The target was the UPF0102 protein GCM10011498_15350, from Rhodobacterales.

Target sequence: MDRATTGKISFLKGQAAEGQVAQAYERNGFEIVDRRWKSKEGEIDLVARHKGKLYFIEVKASKTFETAVQQITPRQQKRIHNCALQYLAEKTGHLDVDCRFDAALVDSAGRIKILPGALLAA

Starting minibinder sequence: SSEYMRLDYEVLNNPRFRRLYDRAWDIIEREAFEPLRAAGRARDSESFDRKAERYFREARRLSRRYIGRVLREFRRDRRRTGGGGRR

Predicted starting complex, target first:
Amino acid sequence: MDRATTGKISFLKGQAAEGQVAQAYERNGFEIVDRRWKSKEGEIDLVARHKGKLYFIEVKASKTFETAVQQITPRQQKRIHNCALQYLAEKTGHLDVDCRFDAALVDSAGRIKILPGALLAA
Amino acid sequence: SSEYMRLDYEVLNNPRFRRLYDRAWDIIEREAFEPLRAAGRARDSESFDRKAERYFREARRLSRRYIGRVLREFRRDRRRTGGGGRR
């Protein structure tokens, strides 16, 4: 398989993982309100809402959950947190909003593990 | 708490304190992340759940220590310059 085809497959696998996680949250009654939301501080993979609370979700796909979790570095946690501050300021107009920061891990078999509240910065 | 998010947001928009904030995160990166990388390379029987819990617990502890210091200094500086200055 040539390099161009390999790169396209990797991109599509990343999009598939985010979609699988979005569906998992939706099955549990969450509404996905934004995807791949970008700001000068970074990018948030998924933003969900449930019973008036916002959820900022980082999705990592890898061969195993162990290797996936190792992709959630403190630098990425900082980026997601800072990006969420921009999201709250722009979308709600204030920062006093009930929210939670979740990690969602996807392994090579497509299994999903949610780590609720794992990405708390302070 | 919402006060921490407000202070974080204000720090991001203050160039002097933004630099301190970013530096603190670099320290957290080194001290929290290296043990996780080493554990990922180790072949041991410890469960994924315990390794992940330890990592995020340590990251939170270091964040509270180093980011908390930056926020406290920012709050003190804001009170000193914002509350008394006429210039």

Every structure and binding effect described here was predicted by computation rather than measured.

The first design combined E29V and A59S. The binder's Glu29, in helix 2, lay against target Pro74 and hydrogen-bonded to the backbone of Arg75, while its Ala59, in helix 3, had no steady partner. The prediction was a large regression from the starting sequence, which remained the parent. No reliable pose emerged, so the loss of the glutamate's hydrogen bond was only a possible cause.

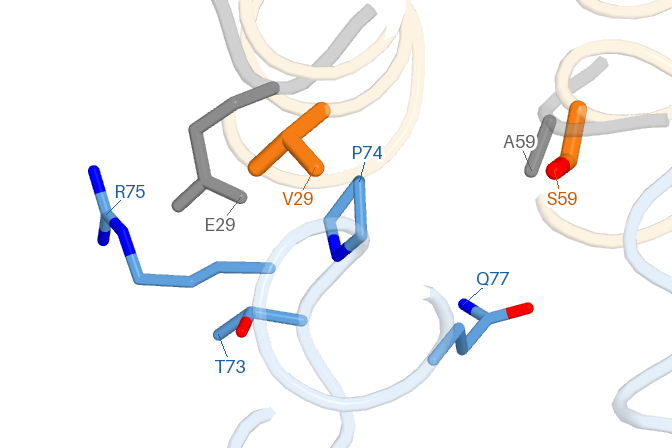
E29V and A59S overlaid on the parent pose near target Thr73, Pro74, Arg75 and Gln77, with old side chains gray, new ones orange and target residues blue. Here and below, any dashes link polar atoms that lie close in one sampled model; some don't hold up in repeat predictions, and the text doesn't count them.

A59V alone put a branched side chain in place of that unengaged alanine. The swap was a large loss for predicted binding and was dropped. Val59 only grazed target Gln77, Ala118 and Leu119, but the pose shifted: helix 1 gave up contacts with target His81, Leu85 and Asp96, and its Tyr4 settled against target Lys53, Tyr55 and Arg100. In this background, the extra bulk may have changed how the binder sat.

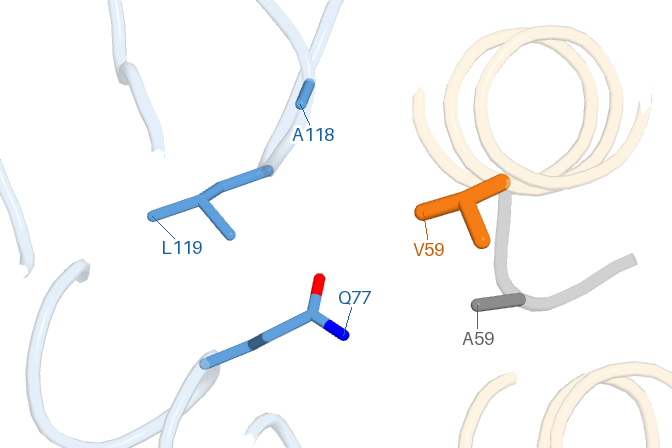
A59V beside target Gln77, Ala118 and Leu119.

S63A and R65E altered helix 3, where Ser63 brushed target Ala122 and binder Arg65 made no lasting contact. Predicted binding fell far below that of the parent sequence, which was kept. The variant could not be placed with confidence, and the sparse original contacts did not explain the result.

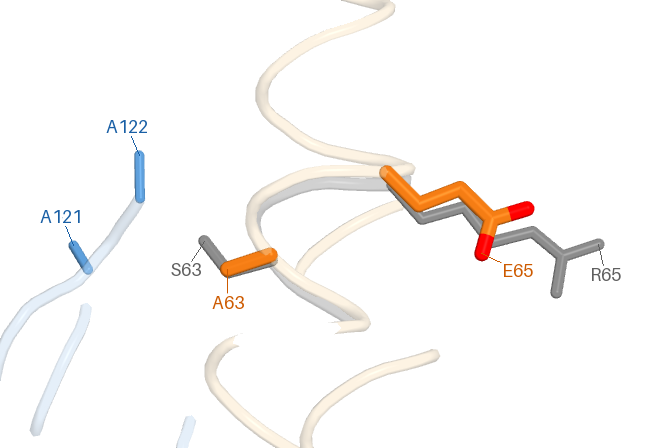
S63A and R65E overlaid on the parent pose near target Ala121 and Ala122.

L12N made a polar residue of helix 1's Leu12, which rested on target Asn82, while E29Y put a ring in place of the glutamate beside target Pro74 and Arg75. The design was a large computed regression and was discarded. With no dependable pose, the lost leucine surface and the lost carboxylate both remained plausible causes.

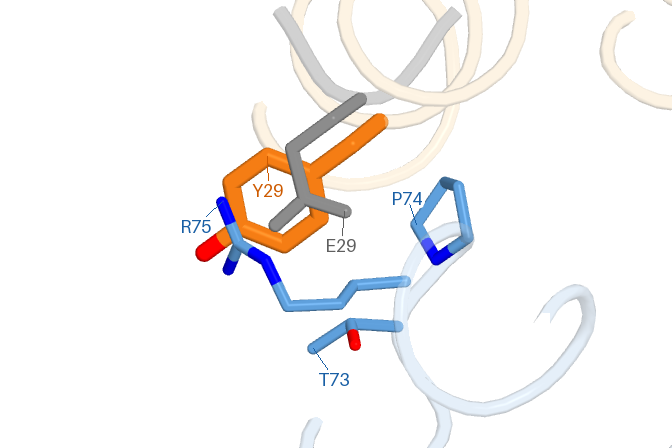
E29Y overlaid on the parent pose near target Thr73, Pro74 and Arg75.

D8A removed a helix 1 carboxylate that hydrogen-bonded to target His81. The swap was a large gain for predicted binding and entered the parent sequence. Ala8 made only glancing contact with target His81 and Leu85, and binder Tyr21 gained packing against target Asn82. Stripping water from a charged group is costly, and the aspartate's hydrogen bond may not have repaid that cost beside a leucine. Alanine also favors a helix more than aspartate does.

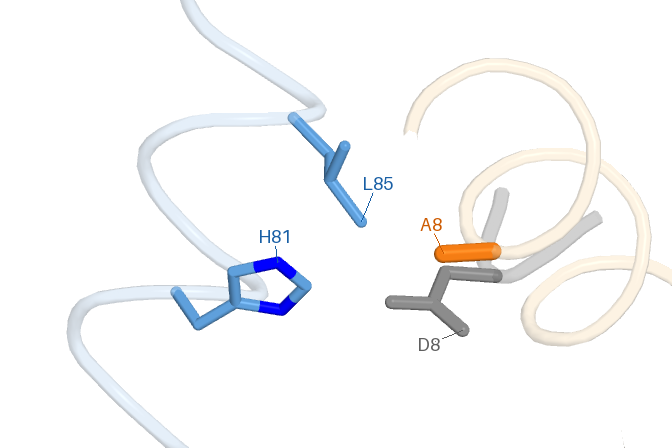
D8A beside target His81 and Leu85.

F56W and R60N came together in helix 3. Binder Phe56 sat among target Val69, Ile72, Ala118 and Leu119, and binder Arg60 lay along target Leu120. Modelled binding dropped sharply, and the parent sequence stood. Trp56 packed against target Leu115 and Ala118, while Asn60 merely skimmed target Gly117, Leu120 and Ala121. The indole may have fitted the hydrophobic patch poorly, or asparagine may have been too short to cover the leucine.

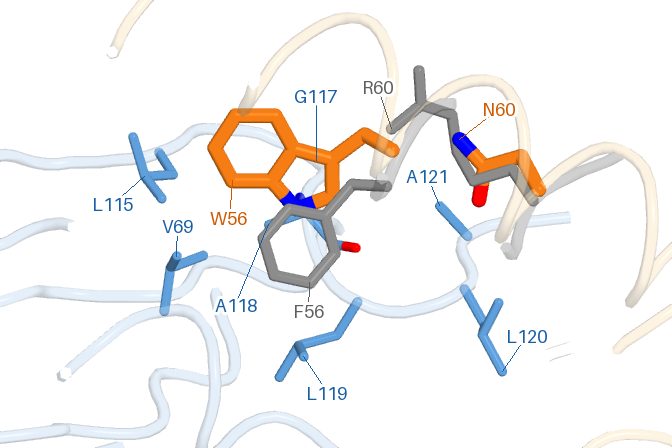
F56W and R60N among target Val69, Leu115, Ala118, Leu119 and Leu120.

L12V shortened the binder leucine that now touched target Asn82 and Leu85, and R18T replaced a helix 2 arginine salt-bridged to target Glu41. The pair was predicted to be a large regression and was set aside. Val12 retained target Leu85 alone, and Thr18 found no steady partner. Binder Tyr21 lost its packing on target Asn82, although binder Met5 gained target Cys99. Both new side chains were shorter and β-branched, so reach and helix stability may have suffered.

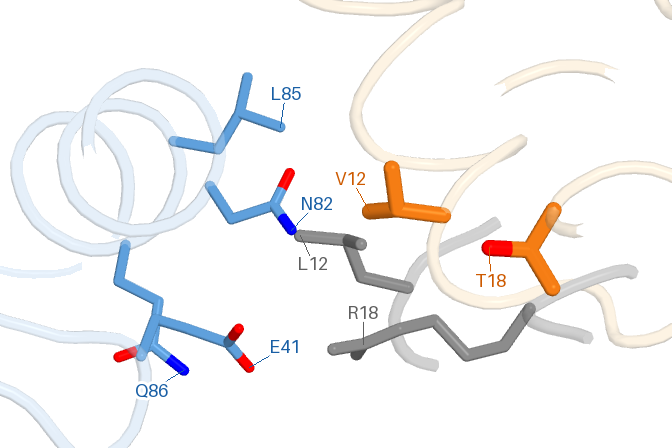
L12V and R18T near target Glu41, Asn82, Leu85 and Gln86.

The next design joined R6M to E29V. In helix 1, Arg6 lightly touched target Leu95 and Asp96, while binder Glu29 still held target Pro74 and the Arg75 backbone. The swaps were a large loss for computed binding and were not kept. Met6 packed against target Leu95, and Val29 stayed on target Pro74 without the hydrogen bond. Despite some new packing elsewhere, binder Trp25 and Ile28 came off that proline, and binder Arg60 left target Leu120. The glutamate may have held helix 2 in register, though it was never swapped alone.

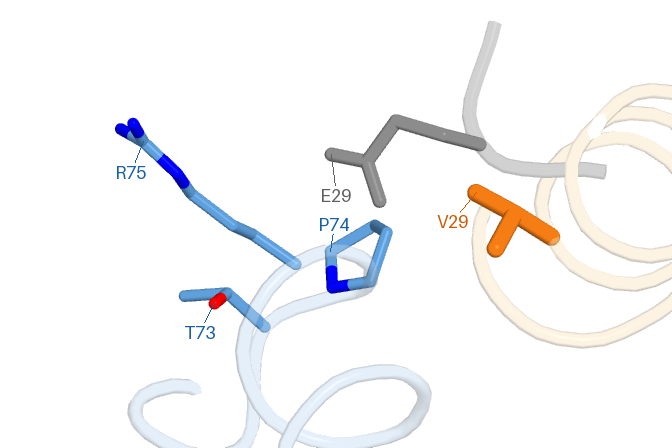
E29V beside target Thr73, Pro74 and Arg75.

M5R was paired with A59V. In helix 1, Met5 lay against target Leu85 and Phe101, while binder Ala59 just reached target Gln77. Predicted binding rose, and both swaps joined D8A in the parent sequence. Arg5 packed against target Leu85 and Leu95 and hydrogen-bonded to the backbone of Leu95 and Val97, while Val59 only brushed target Pro74 and Gln77. Binder Arg6, Tyr21 and Leu36 gained packing, and binder Phe33 lost target Pro74. Arginine's aliphatic stem and polar tip seemed suited to leucines bordered by accessible backbone. A59V had fared badly alone, which pointed toward M5R, but that earlier design lacked D8A, so the credit could not be assigned.

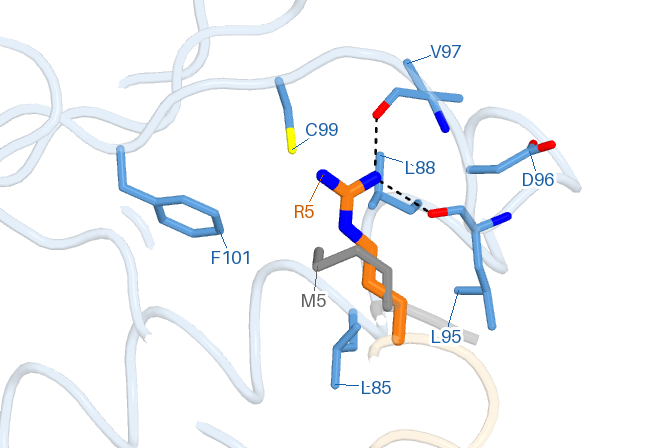
M5R among target Leu85, Leu88, Leu95, Val97 and Phe101.

L12Q put an amide in place of the leucine on target Asn82, and G40Y added a ring in helix 2, where Gly40 scarcely met target Glu66 and Gln70. The prediction was a large regression from the parent sequence, and neither swap was retained. No trustworthy pose was found. Binder position 12 may have needed leucine's shape and nonpolar surface, or the tyrosine may have lacked room.

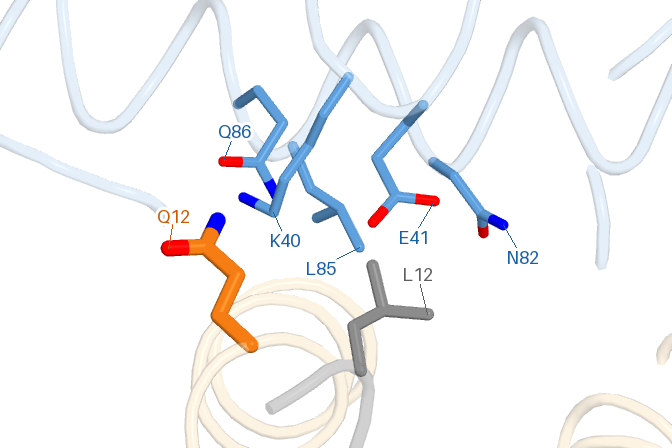
L12Q overlaid on the parent pose near target Glu41, Asn82 and Leu85.

R37D and V59K changed two lightly engaged binder residues: Arg37 in helix 2 grazed target Gln70, and Val59 grazed target Pro74 and Gln77. They were a loss for predicted binding and were dropped. Asp37 had no steady contact, whereas Lys59 lay on target Pro74 and hydrogen-bonded to the Ile72 backbone. Binder Ser63 gained a bond to the backbone of target Ala121, but binder Tyr55 and Arg60 lost theirs to target Gln77 and Ala118, and binder Leu36 left target Thr73. The new interactions may have displaced more valuable ones.

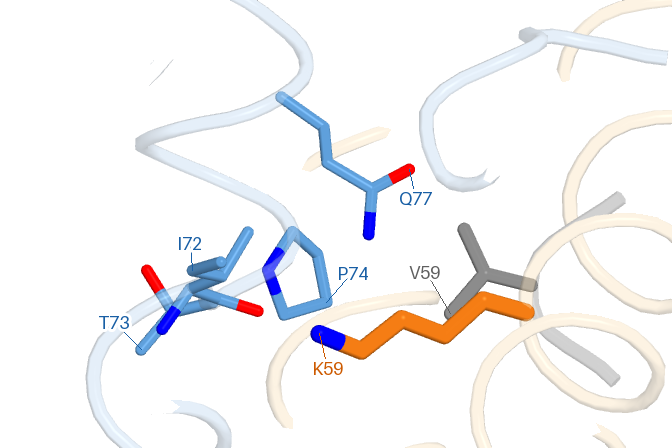
V59K beside target Ile72, Thr73, Pro74 and Gln77.

R18L and D49T neutralized binder Arg18 and, in helix 3, Asp49, which formed salt bridges with target Glu41 and Lys113, respectively. Computed binding went down, leaving the parent sequence in place. Neither new residue held a steady contact, and binder Phe33 replaced Leu36 against target Thr73. At least one of the charge pairs probably contributed to the interface.

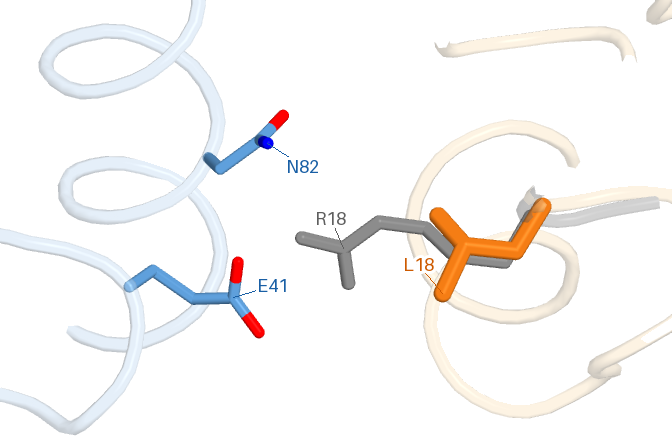
R18L near target Glu41 and Asn82.

Y55H and R64M both lay in helix 3. Binder Tyr55 hydrogen-bonded to target Gln77 and the Ile72 backbone, while binder Arg64 made passing contact with target Ala122. The design was a predicted regression and was not carried forward. His55 barely reached target Gln77, Met64 had no steady partner, and binder Leu36 lost target Thr73. Histidine was probably too short to stand in for the tyrosine hydroxyl, although R64M could have contributed.

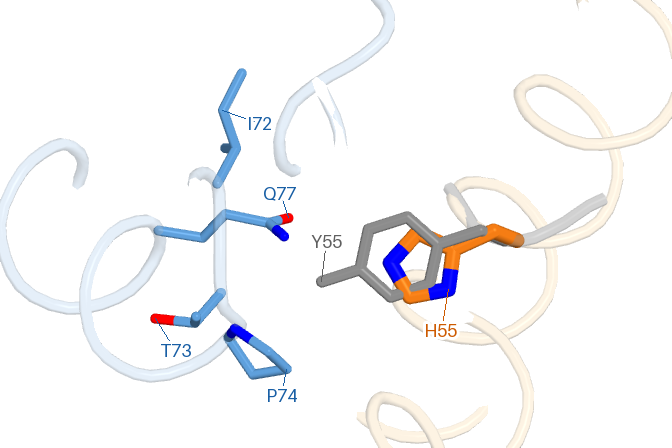
Y55H beside target Ile72, Thr73, Pro74 and Gln77.

Y9R and L36E introduced charges where helix 1's Tyr9 covered target Leu85, Ala89 and Leu95, and helix 2's Leu36 met target Gln70 and Thr73. The swaps were a loss for modelled binding and were discarded. Arg9 kept target Ala89 and Leu95 but not Leu85, and Glu36 disengaged. Binder Arg5 gained target Leu88, while binder Tyr55 lost its bond to target Gln77. One or both sites apparently preferred an uncharged packing surface.

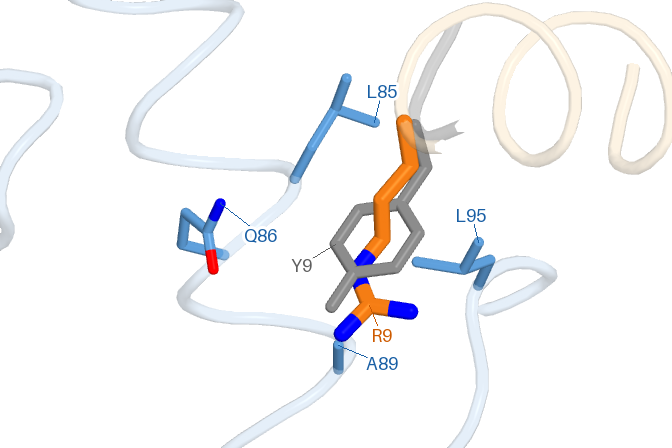
Y9R among target Leu85, Gln86, Ala89 and Leu95.

R5K replaced the binder arginine that lay on target Leu85 and Leu95 and bonded to the backbone of Leu95 and Val97. Predicted binding was about level with that of the parent sequence, which kept its arginine. Lys5 packed against target Leu85, Leu88 and Leu95 without those hydrogen bonds. The bonds therefore seemed dispensable, or were offset by the added packing.

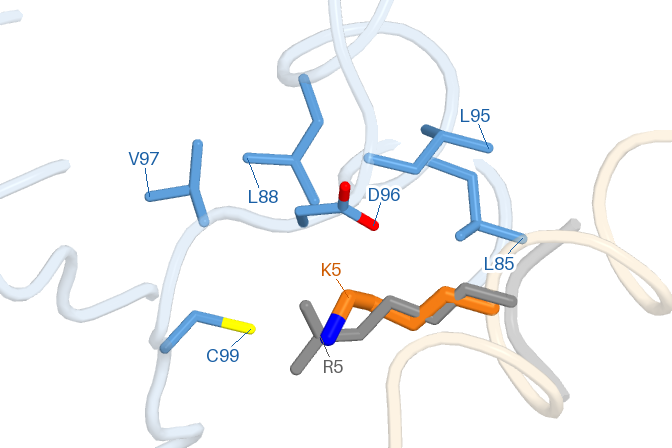
R5K among target Leu85, Leu88, Leu95 and Val97.

N14F changed a binder loop residue with no steady contact, and R60Q replaced the arginine that rested on target Leu120 and hydrogen-bonded to the Ala118 backbone. The prediction showed essentially no change from the parent sequence, which was retained. Phe14 stayed unengaged, and Gln60 reproduced the arginine's interactions. Binder Tyr9 and Leu12 gained contacts with target Gln86 and Glu41, to no evident benefit. Reach and a hydrogen-bond donor seemed to matter more than charge at binder position 60.

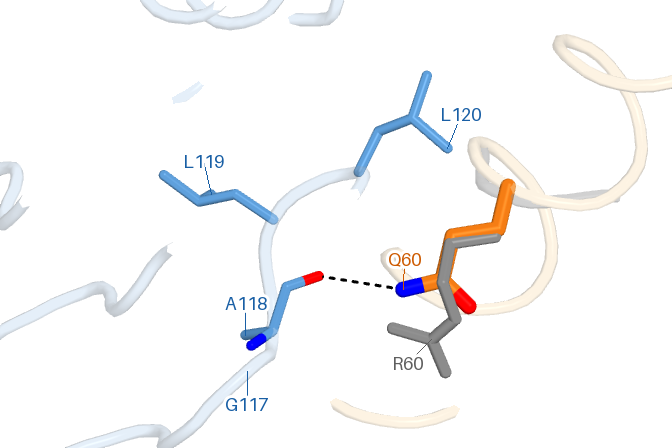
R60Q beside target Gly117, Ala118, Leu119 and Leu120.

The best design overall carried M5R, D8A and A59V. It was predicted to bind far better than the starting sequence, and its interface was modelled with confidence.

Final sequence: SSEYRRLAYEVLNNPRFRRLYDRAWDIIEREAFEPLRAAGRARDSESFDRKAERYFREVRRLSRRYIGRVLREFRRDRRRTGGGGRR

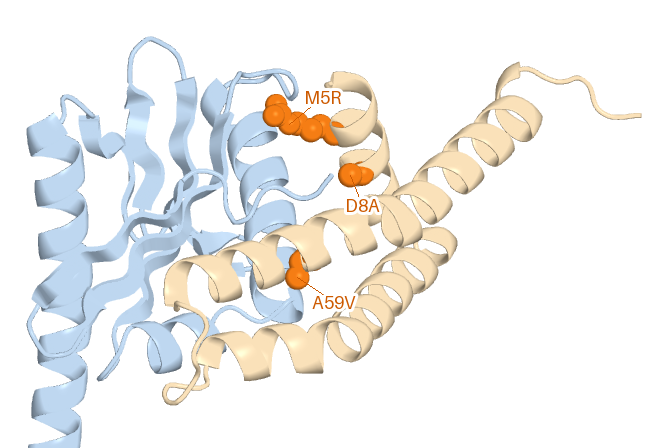
The whole final complex, with the target pale blue, the binder pale orange and the side chains from M5R, D8A and A59V as orange spheres.

Against target Leu85, Ala89 and Leu95, the predictions favored a long, positively charged side chain at binder position 5, either arginine or lysine, and tyrosine at 9. They favored leucine at 12 against target Asn82 and, in the only gain traced to a single swap, alanine over aspartate at 8. In helix 2, the preferred design kept Trp25 and Ile28 on target Pro74, Glu29 bonded to target Arg75, and Leu36 on target Gln70 and Thr73. In helix 3, it kept Phe48 and Phe56 on the hydrophobic surface around target Val69, Tyr55 bonded to target Ile72 and Gln77, and a long hydrogen-bond donor at 60, where glutamine also served. Binder Arg18, Asp22 and Asp49 complemented the charges of target Glu41, Lys78 and Lys113. Binder positions 22, 25, 28 and 48 were never varied, so their roles rested on modelled contacts alone.

The predictions disfavored designs that removed salt bridges, replaced binder Leu12 or Glu29, shortened the donors at 55 and 60 to histidine and asparagine, enlarged Phe56, or put charge at 9, 36 or 59, although these warnings all came from paired swaps. Even valine at binder position 59 was tolerated in one background and costly in another.